# Redesigning a nanobody against a Pseudomonas glyoxalase-related protein

The target is a glyoxalase-related protein domain-containing protein from the Pseudomonas aeruginosa group.

Target sequence: MQTIESLKSQAKRLRTHFSAQNIELSHSQTLEAIAVIHGFKDWNTASALSPKKIKYPTTDESVEQLRERFNDMARTYATKPEGSPLSDEEKTEVKILLHQLGVAAKRQQTLS

Starting nanobody, numbered sequentially along the chain: EVQLVESGGGLVQAGGSLRLSCVASGITLSRLATAWYRQPPGNERDWVATIFAGRLFYADSVKGRFTVSRDNAKNTLYLQMNSLEPEDTATYYCWDFTNMIWGQGTLVTVSS

Predicted starting complex, target first:
Amino acid sequence: MQTIESLKSQAKRLRTHFSAQNIELSHSQTLEAIAVIHGFKDWNTASALSPKKIKYPTTDESVEQLRERFNDMARTYATKPEGSPLSDEEKTEVKILLHQLGVAAKRQQTLS
Amino acid sequence: EVQLVESGGGLVQAGGSLRLSCVASGITLSRLATAWYRQPPGNERDWVATIFAGRLFYADSVKGRFTVSRDNAKNTLYLQMNSLEPEDTATYYCWDFTNMIWGQGTLVTVSS
Repeated sequence: MQTIESLKSQAKRLRTHFSAQNIELSHSQTLEAIAVIHGFKDWNTASALSPKKIKYPTTDESVEQLRERFNDMARTYATKPEGSPLSDEEKTEVKILLHQLGVAAKRQQTLS
Repeated sequence: EVQLVESGGGLVQAGGSLRLSCVASGITLSRLATAWYRQPPGNERDWVATIFAGRLFYADSVKGRFTVSRDNAKNTLYLQMNSLEPEDTATYYCWDFTNMIWGQGTLVTVSS
């Protein structure tokens, strides 16, 4: 799922790309183009249906507990052929744990 | 002694580039999972980029601009940061998932 900020960033890059080729698109034109590329009717629809920011679940788990879950996941993924794609669900699980680890690790560092 | 030391931070103008290094001593960086995190002023520590089970992962906000890599002979994790934006201003931290340690961080300031 794309956030509103991700879509806007894509539109900015698209506009910059065409400007470098002496083709000037308006901000509105690039937003509409990005919306259509992602399967929305228009930008108003894309912005209404897209989340503002991806929010990851929080946890009270310790750094050690999260590290063990992360290492177990890494071992599981290591059985796949190197470089093979992960599903969107698998990628999301990794990102959730990475976020939770960062929060937990900051808690531990502050206390020490 | 066991430590991670980040370096390469500094002041850079928007659109510029920096390359961060994280050198491990007293331990070997995990071949399974190593990561860069960043902490913007007054905010939580956020995940940025990971080498995980032979795969590269990036936060959406940095995808296409940042590249993580590792030099095992030098026991060093790298983060190449291109097209820097003021929103990239943060202290950048290296994390080694096997040995459960952080570095001290290196400050990156991106001016507009």

All structures and binding outcomes here are computational estimates, and none has been measured.

## The CDR2 and CDR3 loops

The first mutant changes the nanobody's F to H at position 57, in CDR2, and M to Q at position 100, in CDR3. The starting design, our current lead, has no reliably modelled pose, so neither old residue has known contacts. Introduced into the lead, the pair produces a predicted loss in binding. Both replacements are more polar, but the mutant's pose is also uncertain and offers no explanation.

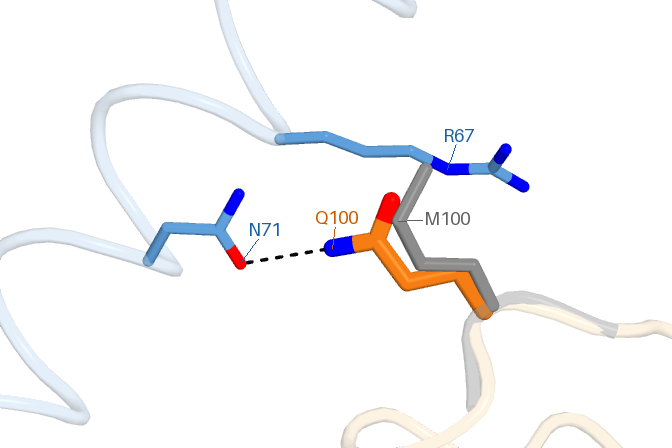
M to Q at position 100, overlaid near target R67 and N71, with the old side chain gray, the new one orange and target residues blue. The close-ups each come from a single predicted structure, whose polar contacts are dashed; a bond that most other predictions lack is treated as absent in the text.

Next come R to Y at position 55 and F to N at position 57, CDR2 sites with no partners yet assigned. The thing to know about this pair is that it is predicted to weaken the interaction. It gives up a charge and a phenyl ring, and without a dependable pose we cannot tell which matters.

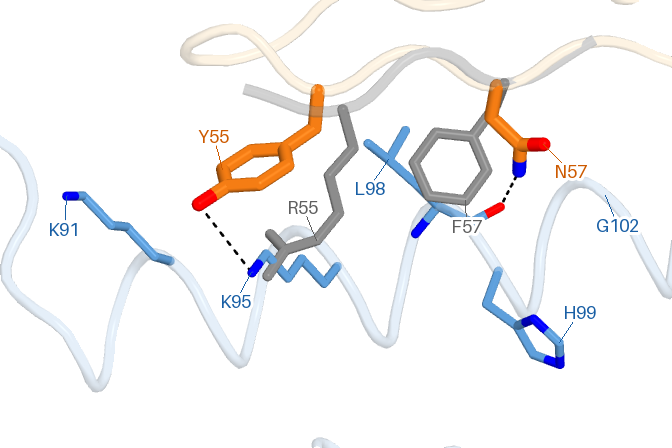
R to Y at position 55 and F to N at position 57, overlaid near target K91, K95, L98 and H99.

Another mutant combines F to L at position 52, in CDR2, with F to H at position 97, in CDR3, again with the old contacts unknown. In the model, this appears to have little effect on binding. The pose remains unresolved, and the starting design stays.

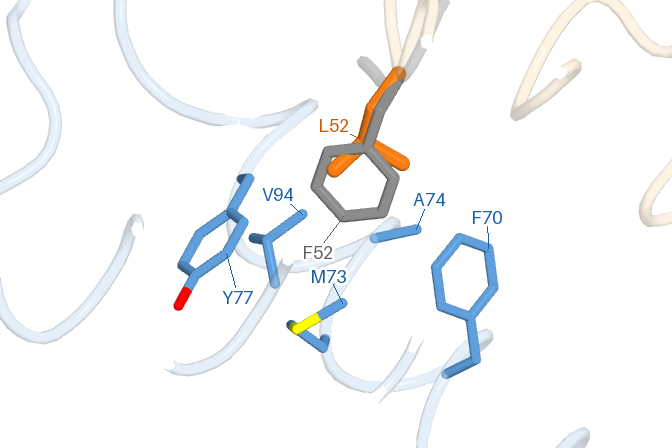
F to L at position 52, with target F70, M73, A74, Y77 and V94.

Now take F to L at position 97 alone, where the old ring has no established partner. The computed binding call is a gain. A credible pose emerges, with L97 resting against target F70. Leucine is still hydrophobic but smaller, and probably fits beside that ring more easily than phenylalanine. This mutant becomes the current lead.

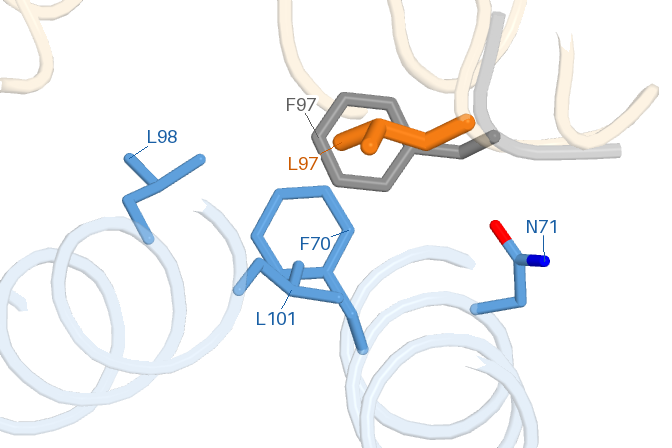
F to L at position 97, with target F70, N71, L98 and L101.

In this lead, R55 hydrogen-bonds to target S84 and the backbone of Y77, and lies against L86. The nanobody's F57 sits on target L86, K91 and V94. Changing R to G at position 55 and F to W at position 57 is predicted to be strongly unfavorable for binding, and the pose becomes unreliable. Glycine has no side chain to make those bonds and tryptophan may crowd its neighbors, though the effects cannot be separated.

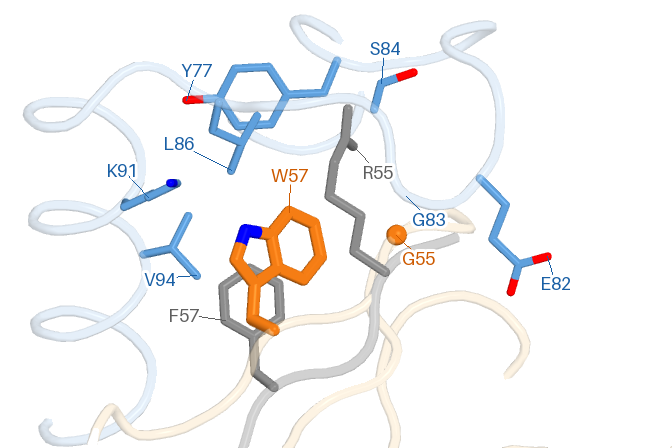
R to G at position 55 and F to W at position 57, with target Y77, S84, L86, K91 and V94.

## CDR1 and CDR3 along the target helix from R67 to A74

The nanobody's L32, in CDR1, touches target A74, while L97 touches F70. Introduced into the current lead, L to F at position 32 and L to F at position 97 produce a predicted loss in binding. The model no longer places the nanobody with confidence. Restoring F97 undoes the earlier gain and could be explanation enough, so we learn little about F32.

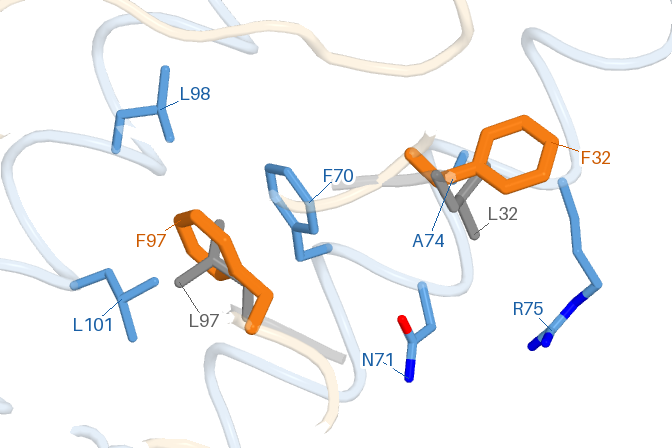
L to F at positions 32 and 97, with target F70, N71, A74 and L98.

In CDR3, T98 hydrogen-bonds through its backbone to target R67. The thing to know about T to M at position 98 is that it weakens the modelled interaction. No clear pose survives. Methionine has the same backbone atoms, so the cause may be its longer side chain or a shift in the loop's shape.

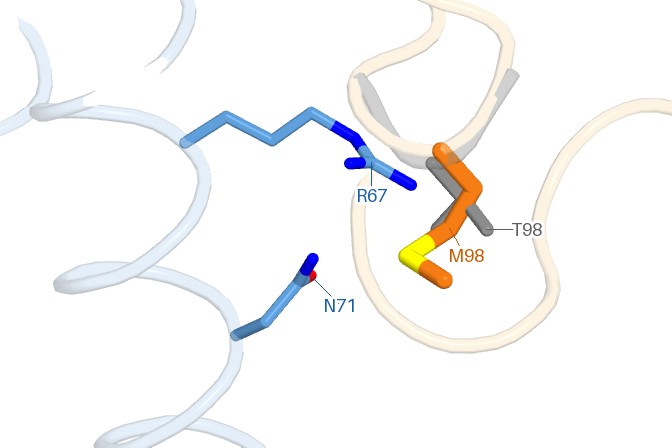
T to M at position 98, with target R67 and N71.

The next mutant pairs L to F at position 32 with L to H at position 97, replacing the leucines that meet target A74 and F70. This appears to impair predicted binding, and leaves the pose uncertain. Polar histidine may suit F70 less well than leucine, but F32 could also be responsible.

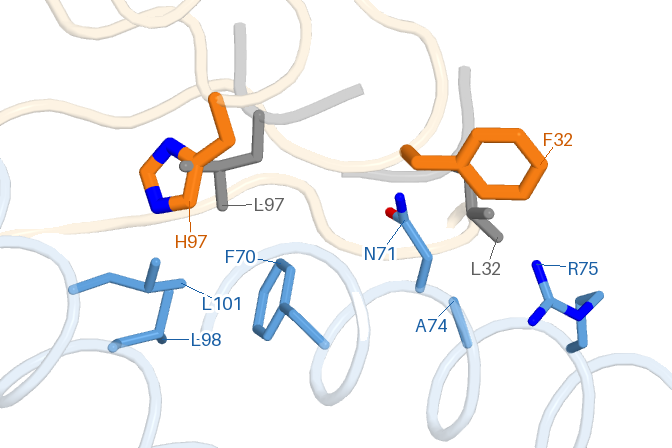
L to F at position 32 and L to H at position 97, with target F70, N71 and A74.

Consider L to R at position 32, which touches target A74, with T to P at position 98, which bonds to R67. The computed binding call is essentially no change, so the lead stays. R32 finds no lasting partner, P98 keeps the backbone bond, and the nanobody's M100 picks up target L101. Proline has no backbone NH, which suggests that the bond uses the carbonyl and does not need threonine's hydroxyl.

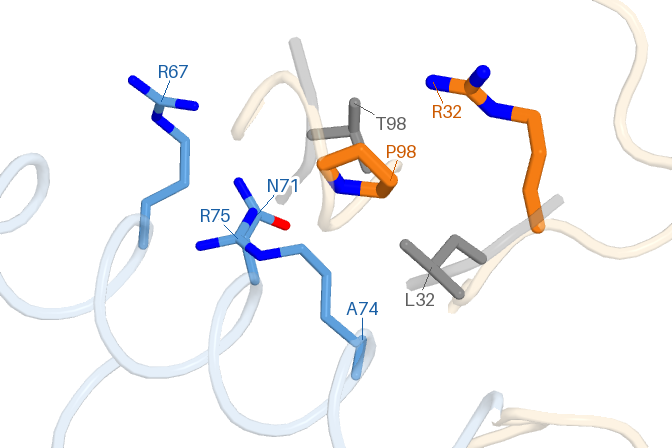
L to R at position 32 and T to P at position 98, with target R67, N71 and A74.

## Around target Y77 and F70

R55 reaches the backbone of target Y77 and the loop residues S84 and L86. On its own, R to W at position 55 is predicted to be strongly unfavorable for binding. The pose loses its definition. Arginine's long, flexible chain and hydrogen-bond donors probably span this site in a way that a rigid indole cannot.

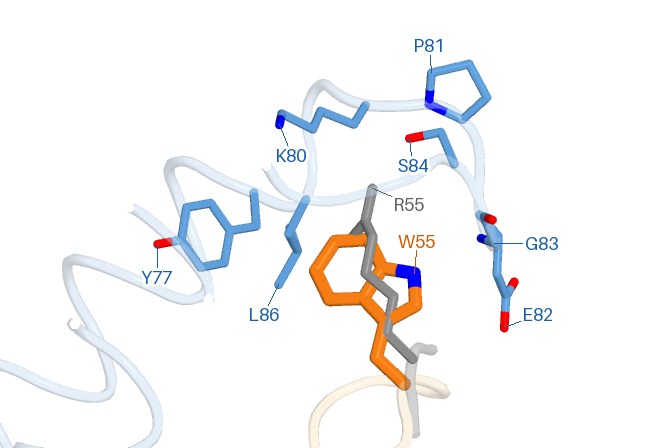
R to W at position 55, with target Y77, P81, S84 and L86.

In CDR1, A33 lies against target F70. Introduced into the current lead, A to Y at position 33 produces no real change in predicted binding. Tyrosine keeps F70 and also reaches A74. There seems to be room for a ring, but the added contact brings no clear benefit, and alanine stays.

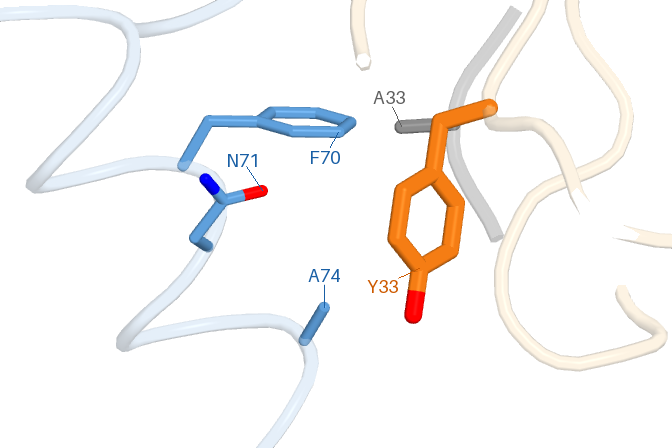
A to Y at position 33, with target F70, N71 and A74.

A53, in CDR2, nestles against target Y77 and A78, and T98 holds its backbone bond to R67. The thing to know about A to F at position 53 with T to Y at position 98 is that the model expects a weaker interaction. The mutant has no trustworthy pose. Either ring might be too bulky, and the result does not say which.

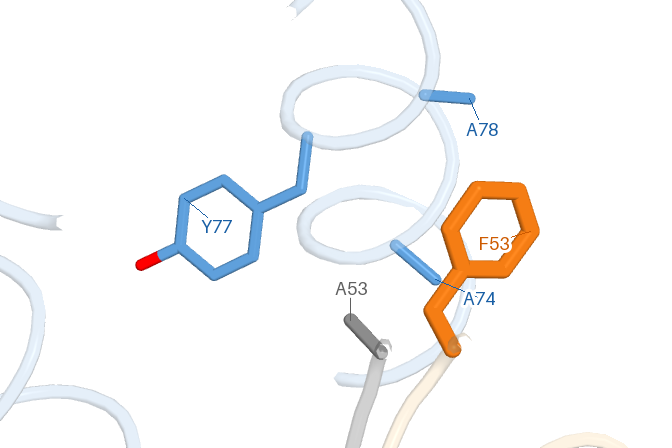
A to F at position 53, with target A74, Y77 and A78.

## CDR3 near target V63 and R67

The nanobody's N99 has no persistent target contact, while M100 lies across target V63, E64 and R67. Changing N to R at position 99 and M to V at position 100 appears to improve binding in the model. R99 also lacks a steady partner, and V100 keeps V63 and R67. Elsewhere, framework D46 gains a hydrogen bond to target H99, and the nanobody's D60 loses its salt bridge to target K95.

The compact valine may let the nanobody settle differently, or arginine may favor the nearby acidic E64 from a distance. Neither is tested alone, and both enter the current lead.

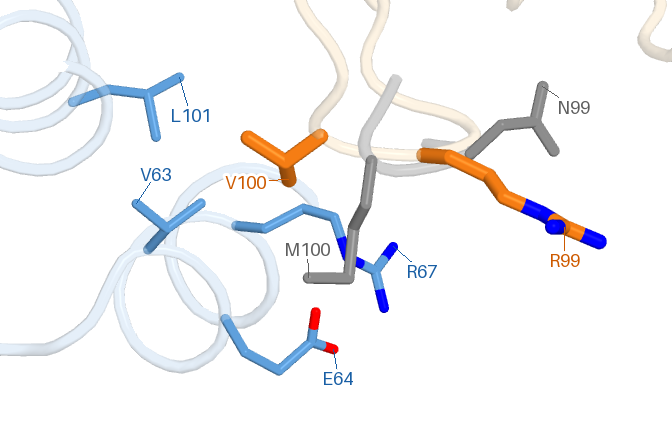
N to R at position 99 and M to V at position 100, with target V63, E64, R67 and L101.

In this lead, L32 still meets target A74, and T98 only grazes R67. For L to R at position 32 with T to M at position 98, the computed binding call is a large loss. No dependable pose remains. M98 fared poorly alone and R32 was tolerated beside P98, so methionine is the likelier cause, although the background now differs.

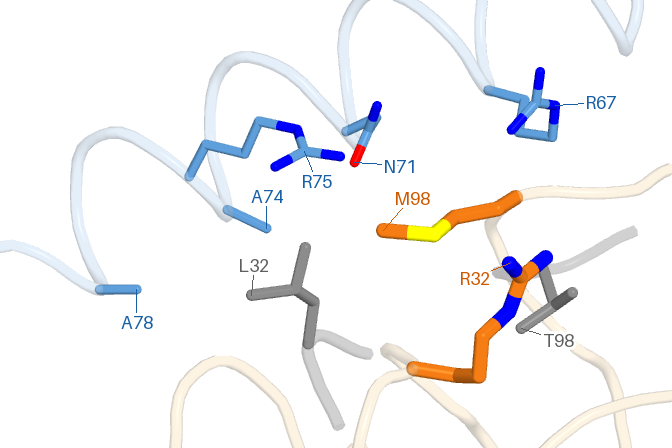
L to R at position 32 and T to M at position 98, overlaid near target R67, N71 and A74.

## CDR2 and the hydrophobic face of the target

The nanobody's T50 touches target L98, and A53 touches A74, Y77 and A78. Together, T to V at position 50 and A to L at position 53 are predicted to be favorable for binding. V50 stays on L98, while L53 keeps Y77 and A78 but leaves A74. Nearby, F52 gains target L86 and F57 gains K95, while R55 loses its bond to the Y77 backbone.

Valine swaps threonine's hydroxyl for a methyl group beside a leucine, and L53 offers more nonpolar surface to a tyrosine ring. Better hydrophobic packing is a plausible reason, though the credit belongs to the pair. Both changes join the current lead.

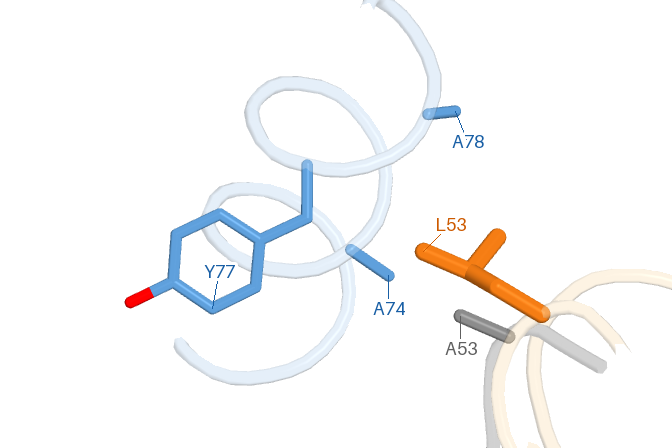
A to L at position 53, with target A74, Y77 and A78.

R55 now bonds to the backbone of target S84 and leans on L86, while F57 covers L86, K91, V94 and K95. Introduced into the current lead, R to S at position 55 and F to R at position 57 produce a large predicted loss in binding. The pose becomes uncertain. Serine is probably too short to reach S84, and the new arginine brings positive charge toward the target's lysines.

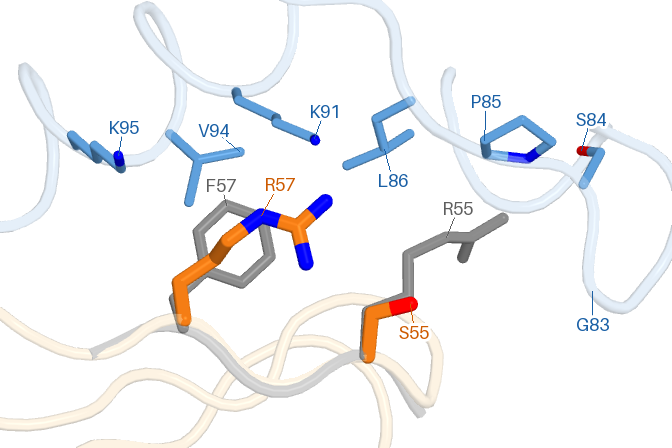
R to S at position 55 and F to R at position 57, overlaid near target S84, L86, K91 and K95.

F to R at position 57 alone replaces the same ring on target L86, K91, V94 and K95 while keeping R55. The thing to know about this change is that it greatly weakens the predicted interaction, again leaving no reliable pose. It is therefore harmful by itself, probably through lost hydrophobic packing and repulsion from K91 and K95.

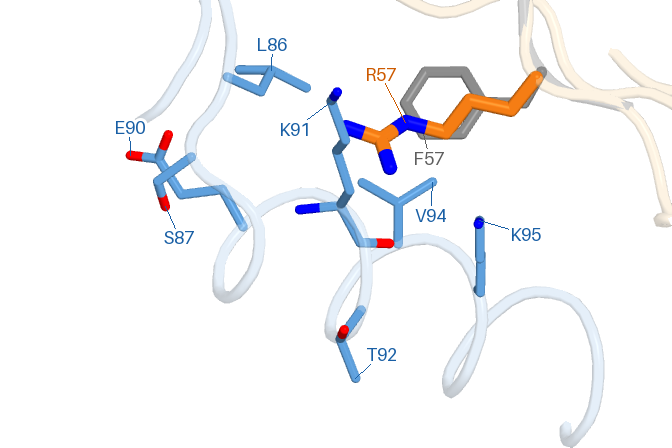
F to R at position 57, overlaid near target L86, K91, V94 and K95.

## What the target favors

The best design carries V50, L53, L97, R99 and V100. Its predicted binding is far better than the start's, and its modelled interface is moderately confident.

Final nanobody: EVQLVESGGGLVQAGGSLRLSCVASGITLSRLATAWYRQPPGNERDWVAVIFLGRLFYADSVKGRFTVSRDNAKNTLYLQMNSLEPEDTATYYCWDLTRVIWGQGTLVTVSS

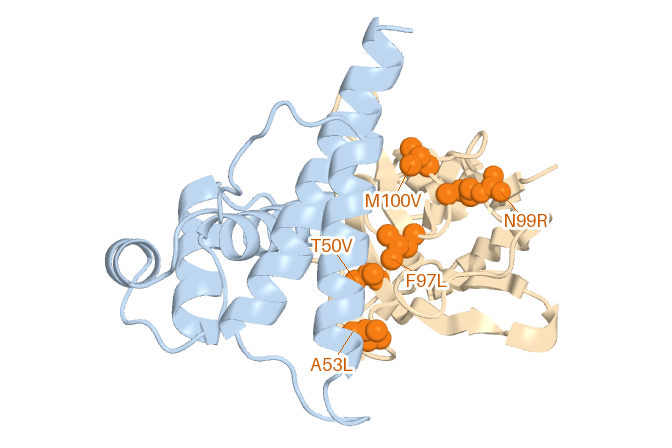
The whole final complex, with the target pale blue, the nanobody pale orange and side chains that differ from the start as orange spheres.

The predictions favor a largely hydrophobic surface laid across the target's helices. Leucine at position 97, against target F70, is the only gain traced to a single change. Aliphatic residues also suit position 50 on target L98, position 53 on Y77 and A78, and position 100 by V63 and R67, though each arrived with a partner. F52 spans the patch from target F70 to V94, and F57 covers L86 and V94. At the edge, arginine at position 55 reaches the S84 backbone.

Other modelled contacts are never varied. The nanobody's Y37, W47 and W95 pack around target L98 and L101, D46 bonds to H99, and E85 and E87 form salt bridges with R13 and K12.

The predictions argue against arginine at position 57, tryptophan at 55, methionine at 98 and a return to phenylalanine at 97. Every mutant that replaces R55 or F57 fares worse in the model, so both are best kept, and enlarging A33 to tyrosine offers no clear advantage.